User: I have a target and a nanobody meant to bind it, and I want to learn which side chains suit this surface.
Target, an FCD domain protein from Paracoccus: MSPDPSRSTDPTALLDQFEALGEISALCATLAARRAPLAEMQALEDLVNRIEEADPHAFRQASLDLHDRICRLTKNAELGGLAAGLRTRLAPLWPVWPVGDDRRQRAMHEYRALAEAICDRDEDQAAIVMRGHLRALSREVLFTAGVCPTDLV
Starting nanobody: QVQLQESGGGSVQAGGSLKLSCAASGRDIRVPRMGWFRQAPGQDREFVATIGRLGSTDYADSVKGRFTISRDNAKNTGYLQMNSLKPEDTAVYYCAAKIIPEEDPNQPKYYWGQGTQVTVSS
How does the starting design sit?

Model: Everything here, poses and outcomes alike, comes from a structure prediction model; no assay has measured any of it. Residues are numbered straight along each chain, not by an antibody scheme.

In the modelled complex, all three binder loops meet a mostly helical patch of the target. In CDR1, the binder's Arg30 packs on target Met41 and forms a salt bridge with Glu45, while Arg33 pairs with target Glu116 and Asp120. In CDR2, binder Arg53 pairs with Glu45, Leu54 lies among Glu45, Val48, Arg112 and Glu116, and Gly55 and Ser56 hydrogen-bond to Glu116. In CDR3, Lys98 reaches Asp120, Ile100 touches Met41, and Pro105, Asn106 and Pro108 gather around Leu38 and Arg121. The target thus offers acids, arginines and a few greasy side chains close together.

User: Take Leu54Lys/Asn106Tyr first. What happens?

Model: This variant is predicted to diminish binding by a large margin, so the starting design remains the parent. Leu54 fills a mixed pocket on the target, and Asn106 hydrogen-bonds to target Arg121. The variant has no reliable pose, so its new contacts can't be read. Putting a charge where a greasy side chain was packed may be part of the problem, but the two edits aren't separated.

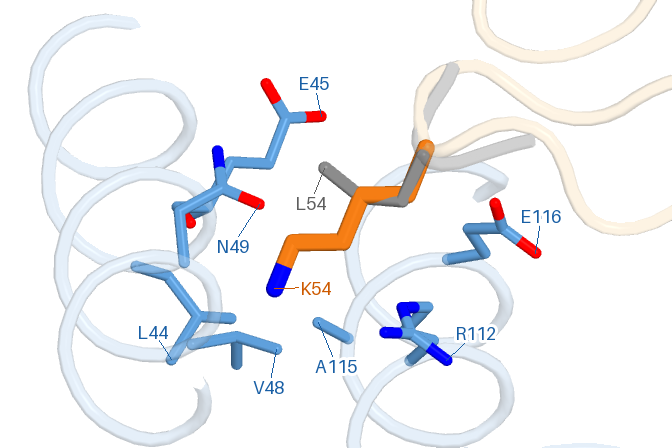
Leu54Lys laid onto the earlier design's pose, with the old side chain gray, the new one orange and target residues including Glu45, Val48, Arg112 and Glu116 blue. Here and below, any dashes link polar atoms that lie close in one sampled model; the discussion ignores those that don't recur across predictions.

User: And Pro105Glu/Asn106Tyr?

Model: The modelled interaction gets stronger, and this variant becomes the parent. Pro105 packed on target Leu38, and its backbone hydrogen-bonded to Arg121. Glu105 keeps both contacts and adds a side-chain hydrogen bond to the backbone of Leu38. Tyr106 gives up asparagine's hydrogen bond to Arg121 but packs on target Arg35 and Arg121. An aromatic ring can stack favorably against arginine, which may help; how much each edit contributes is unknown.

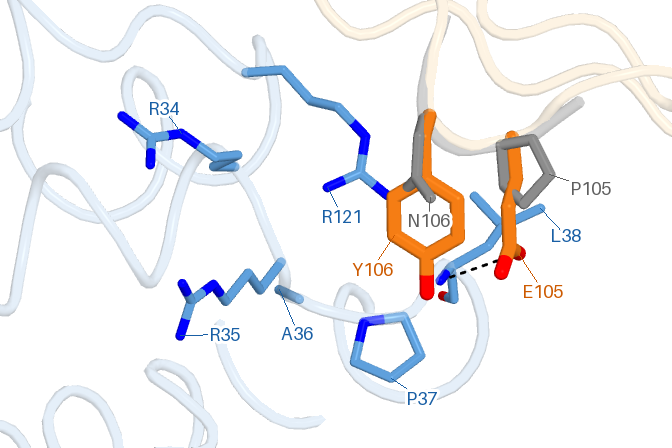
Pro105Glu/Asn106Tyr beside target residues Arg35, Leu38 and Arg121.

User: Now Arg33Tyr, in CDR1?

Model: Binding is predicted to weaken greatly, and the parent stays. Its Arg33 forms salt bridges with two target acids, Glu116 and Asp120, and packs on Asp120. The variant yields no trustworthy pose, so what Tyr33 would touch is unclear. The likely cost is the positive charge: tyrosine is neutral and can't form those salt bridges.

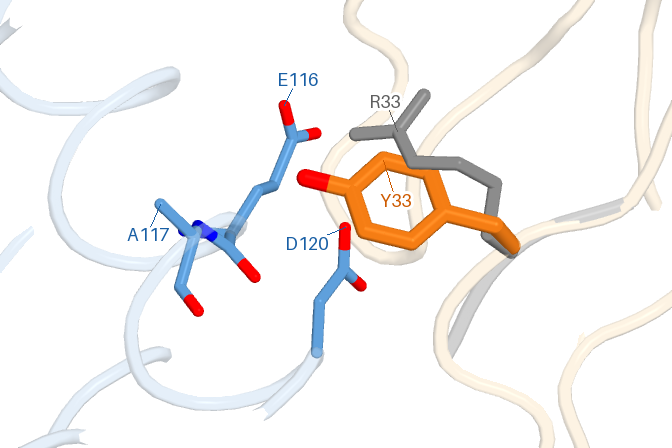
Arg33Tyr laid onto the earlier design's pose, near target residues Glu116 and Asp120.

User: What about Pro108Asp, at the far end of CDR3?

Model: The variant is predicted to bind much less well and isn't carried forward. Pro108 packs on target Arg121. One might expect an aspartate to pair with that arginine, yet Asp108 loses the contact and only grazes target Asp120. Two negative charges side by side are a plausible penalty. Tyr106 gains a side-chain hydrogen bond to the backbone of Arg35, but that doesn't rescue the prediction.

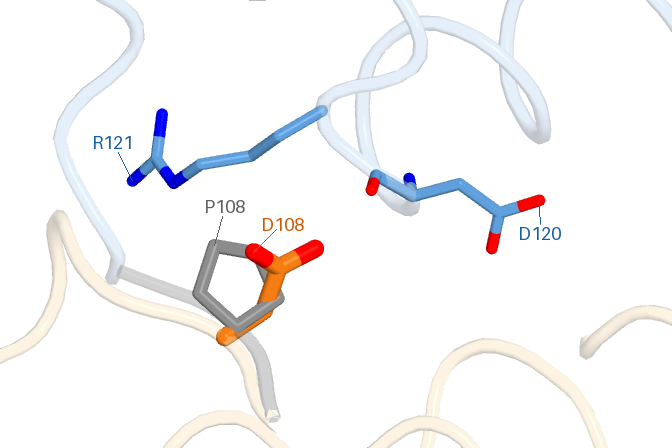
Pro108Asp with target residues Asp120 and Arg121.

User: Ser56Pro/Tyr106Leu?

Model: A steep predicted loss, so the parent is unchanged. Ser56 hydrogen-bonds to target Glu116 through both its backbone and its side chain, and Tyr106 packs on Arg35 and Arg121. No dependable pose emerges for the variant. Proline lacks serine's hydroxyl and leucine lacks tyrosine's ring, so either edit could hurt, and the pair can't tell us which does.

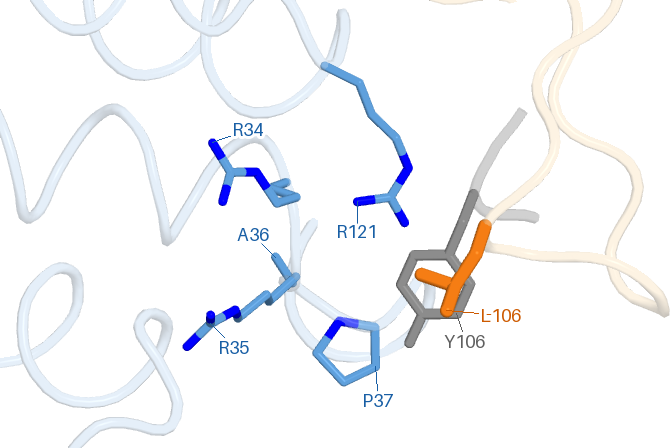
Tyr106Leu near target residues Arg35, Pro37 and Arg121.

User: Next, Pro32Leu/Arg53Glu.

Model: This too is predicted to diminish binding sharply, and the parent holds. Pro32 packs on target Asp120. Arg53 packs on and pairs with target Glu45, and also hydrogen-bonds to Gln42. The model doesn't settle on a pose for the variant. Reversing the charge at 53 would set glutamate against glutamate, a probable source of repulsion, though Pro32Leu may contribute as well.

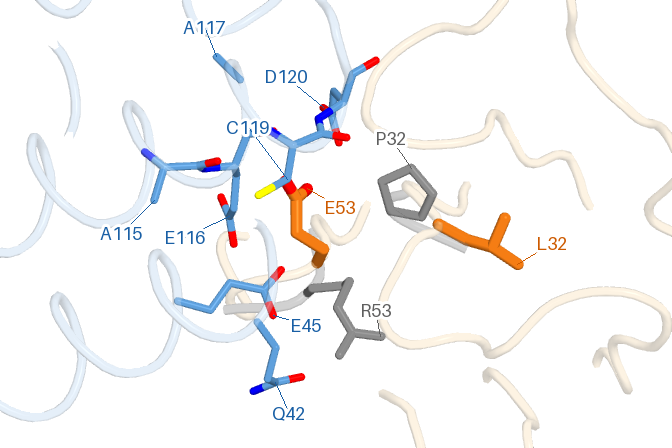
Arg53Glu and Pro32Leu laid onto the earlier design's pose, near target residues Gln42, Glu45 and Asp120.

User: Arg30Phe would remove a positive charge from CDR1. How does it do?

Model: It is predicted to boost binding, and it becomes the new parent. Arg30 packed on target Leu38 and Met41 and formed a salt bridge with Glu45. Phe30 gives up the salt bridge, keeps both greasy contacts and adds Cys119. A hydrophobic ring probably suits these neighbors better than a charged chain does.

Other contacts shift too. Pro32 now also touches Cys119, Leu54 reaches Ala115, and the side chain of Tyr106 hydrogen-bonds to the backbone of Arg35. Arg33 loses its salt bridge with Glu116 but keeps the one with Asp120.

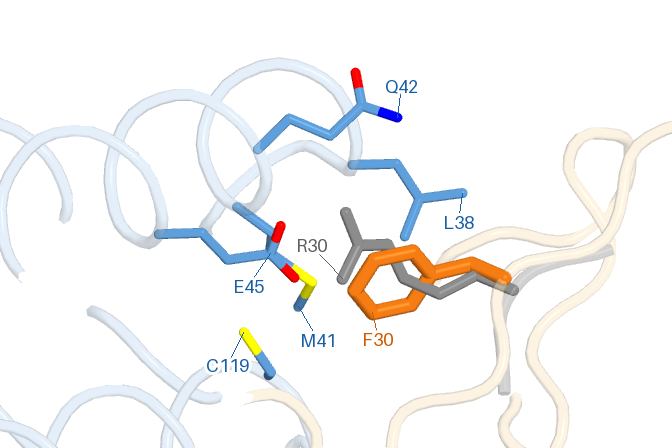
Arg30Phe among target residues Leu38, Met41, Glu45 and Cys119.

User: With two arginines nearby, how about Tyr106Glu?

Model: The modelled interaction gets weaker, so the edit is dropped. Tyr106 packs on target Arg35 and Arg121 and hydrogen-bonds to the backbone of Arg35. Glu106 has the opposite charge to both arginines, yet it makes only slight contact with Arg121. The lost aromatic packing seems to matter more than the potential attraction. New contacts from Phe30 to Gln42 and from Arg33 to Glu116 don't make up the difference.

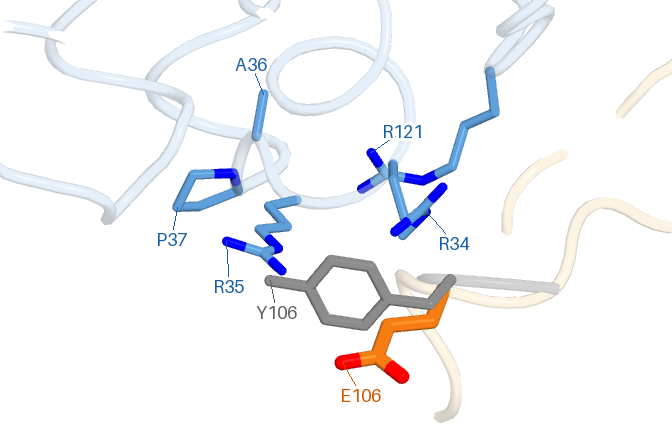
Tyr106Glu with target residues Arg34, Arg35 and Arg121.

User: Arg33Tyr, this time in the current parent?

Model: Binding is again predicted to fall a long way, and the parent stands. Here there is a pose to inspect: Arg33's salt bridge with target Asp120 is gone, and Tyr33 hardly meets that residue. Binder Lys98 picks up a salt bridge with Asp120, but the prediction remains poor. Both tests fit the idea that this acidic spot needs a positive charge at position 33.

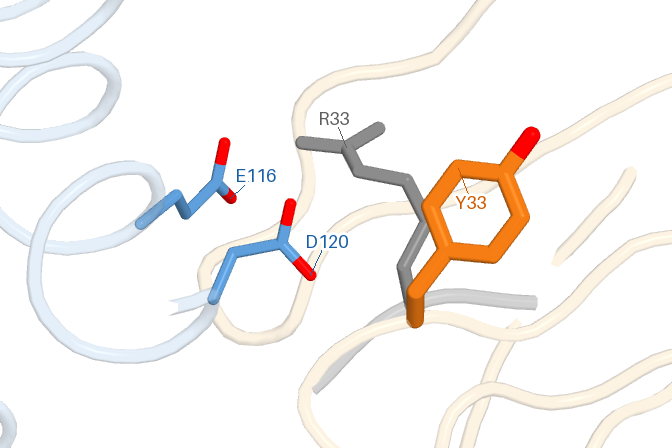
Arg33Tyr in the Phe30 background, with target residues Glu116 and Asp120.

User: Leu54Tyr/Glu102Ile?

Model: The variant is expected to bind far more weakly, and neither edit is kept. Tyr54 still packs on target Glu45, Arg112 and Glu116, and its backbone still hydrogen-bonds to Glu116, but contact with Val48 and Ala115 disappears. Tyrosine may simply be too big for leucine's place.

Position 102 only brushes target Leu38 before and after. Elsewhere, Pro32 loses Cys119, Lys98 loses its packing on Asp120, and Tyr106 loses its hydrogen bond to Arg35. The blame can't be divided from this variant alone.

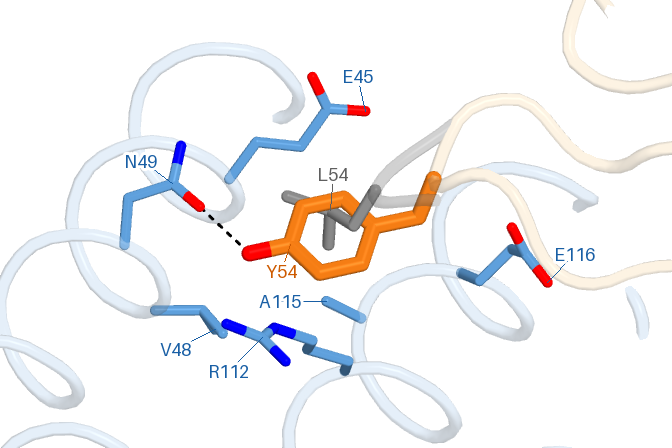
Leu54Tyr near target residues Val48, Arg112, Ala115 and Glu116.

User: Then Glu102Gln, by itself?

Model: Predicted binding is essentially unchanged, so the parent stays as it is. Both Glu102 and Gln102 make only marginal contact with target Leu38. The edit removes a negative charge while keeping a similar size, and that charge appears to do little here. This doesn't show how isoleucine would behave alone.

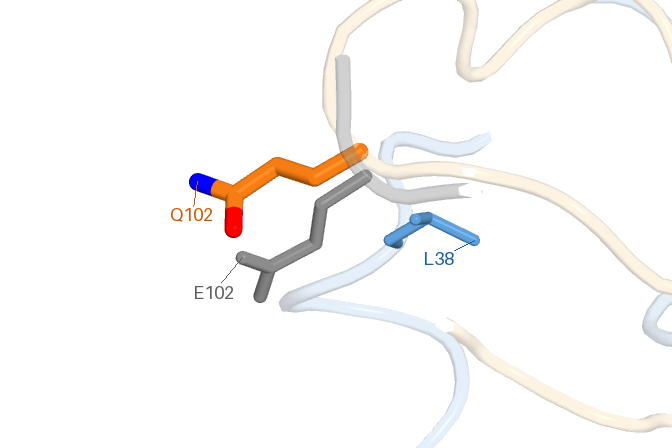
Glu102Gln beside target residue Leu38.

User: Ile100Gln, deeper in CDR3?

Model: It is predicted to diminish binding strongly, and the parent is retained. Ile100 packs on target Leu38. Gln100 swaps that contact for a side-chain hydrogen bond to the backbone of Cys119. Lys98 also loses its packing on Asp120, while Phe30 gains Gln42 and Tyr106 gains Pro37. A polar side chain probably fits poorly where a greasy one was packed, even with a hydrogen bond in return.

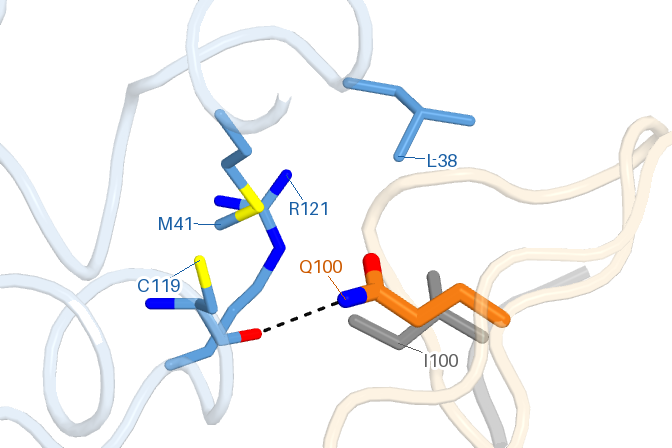
Ile100Gln with target residues Leu38, Met41 and Cys119.

User: Leu54Ala keeps that position greasy but makes it small. Does it hold up?

Model: No, the predicted loss is large, and Leu54 remains in the parent. Leu54 packs on target Glu45, Val48, Arg112, Ala115 and Glu116, and the variant gives no reliable pose to compare. Alanine is nonpolar but much shorter, so it likely can't fill the same space. This edit stands alone, so the setback belongs to position 54.

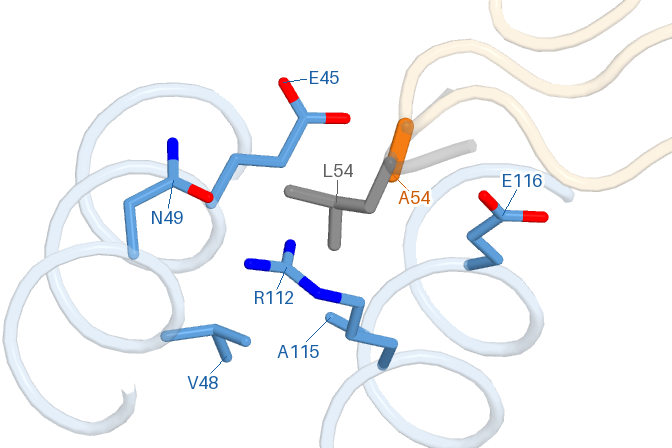
Leu54Ala near target residues Val48, Arg112, Ala115 and Glu116.

User: Glu105Ile?

Model: The modelled interaction weakens, and the parent keeps Glu105. Ile105 still packs on target Leu38, adds Pro37, and retains the backbone hydrogen bond to Arg121. What it can't supply is glutamate's side-chain hydrogen bond to the backbone of Leu38, which may explain the drop.

Some contacts elsewhere are gained, including Arg33 to Glu116. Others are lost: Lys98's packing on Asp120 and Tyr106's hydrogen bond to Arg35.

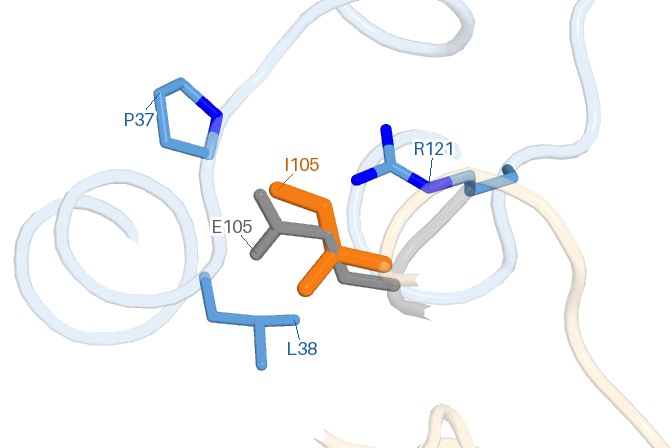
Glu105Ile with target residues Pro37, Leu38 and Arg121.

User: Leu54Pro/Ile100Thr?

Model: Another big predicted decline, with the parent unchanged. Leu54 and Ile100 both supply greasy contacts, the latter on target Leu38. The variant's pose is too uncertain to interpret. Proline has a different shape from leucine, and threonine is smaller and more polar than isoleucine, so both edits are suspects and neither can be singled out.

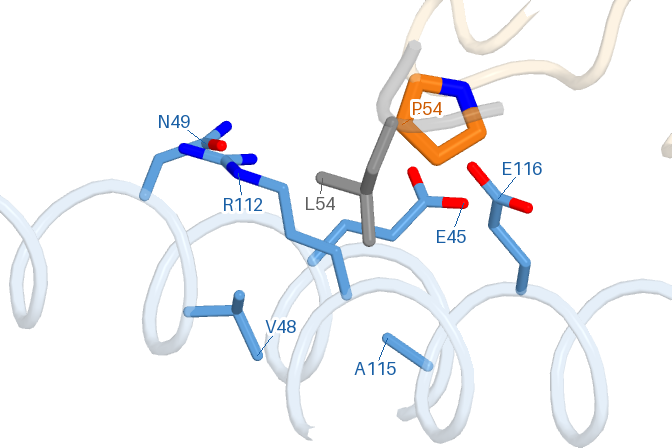
Leu54Pro near target residues Glu45, Val48, Arg112 and Glu116.

User: And Gly55Arg/Tyr106Lys?

Model: Binding is predicted to be weaker, so the parent is kept. Arg55 preserves the backbone hydrogen bond to target Glu116. Lys106 loses tyrosine's packing and its hydrogen bond to Arg35, leaving faint contact with Arg34 and Arg121. A positive charge among arginines is likely unwelcome, but Gly55Arg may share the responsibility. Arg33 regains its salt bridge with Glu116, while Lys98 loses its packing on Asp120.

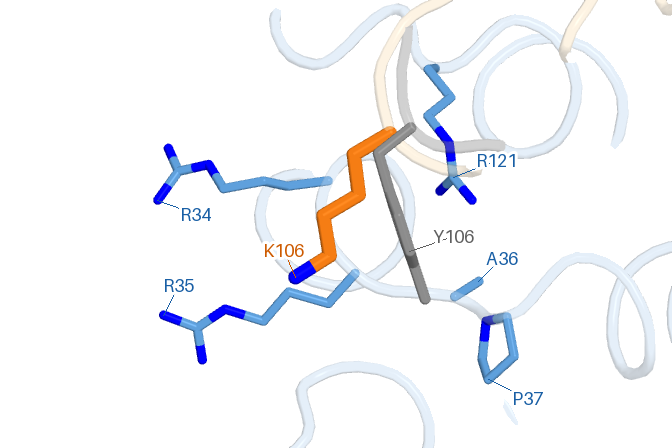
Tyr106Lys with target residues Arg34, Arg35 and Arg121.

User: Which sequence comes out best, and what does this target want from a binder?

Model: The best design is the parent carrying Arg30Phe, Pro105Glu and Asn106Tyr. Its predicted binding is far better than the starting design's, and its modelled interface is confident.
Best design: QVQLQESGGGSVQAGGSLKLSCAASGRDIFVPRMGWFRQAPGQDREFVATIGRLGSTDYADSVKGRFTISRDNAKNTGYLQMNSLKPEDTAVYYCAAKIIPEEDEYQPKYYWGQGTQVTVSS

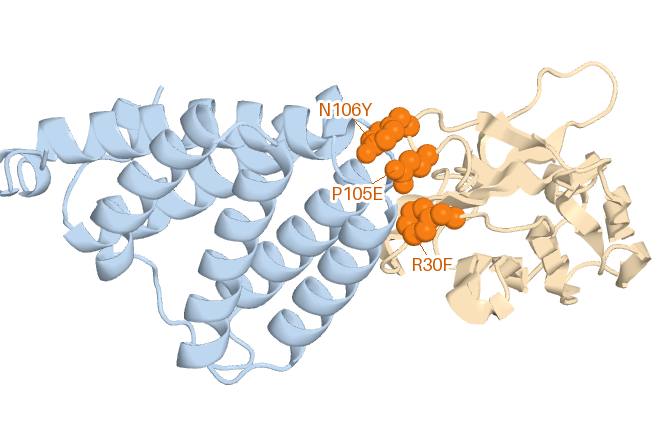
The whole final complex, with the target pale blue, the binder pale orange and the side chains that differ from the start shown as orange spheres.

The predictions favor matching each part of the patch with its own chemistry. Beside target Leu38, Met41 and Cys119, they favor a hydrophobic ring at binder position 30 and a greasy side chain at 100; glutamine alone at 100 is costly. Position 54 wants leucine: alanine alone fares badly, and lysine, tyrosine and proline also fail, though each came with another edit.

Near the target's acids, keep arginine at 33, where tyrosine fails twice. Arginine at 53 makes sense opposite Glu45, but its reversal was tested only alongside Pro32Leu. Ser56 hydrogen-bonds to Glu116, and its replacement is likewise untested alone.

Around target Arg35 and Arg121, the predictions favor tyrosine at 106. Glutamate alone is worse there, and leucine and lysine appear only in losing pairs. Glutamate at 105 outdoes isoleucine, apparently because its side chain can hydrogen-bond to the backbone of Leu38. Proline at 108 should stay rather than become aspartate. Position 102 carries little of the interface and accepts glutamine.

The main things to avoid are polar replacements in the greasy contacts, loss of the positive charge at 33, and the assumption that an opposite charge beside an arginine will pay off. A new hydrogen bond or salt bridge doesn't guarantee a better prediction if established packing is lost.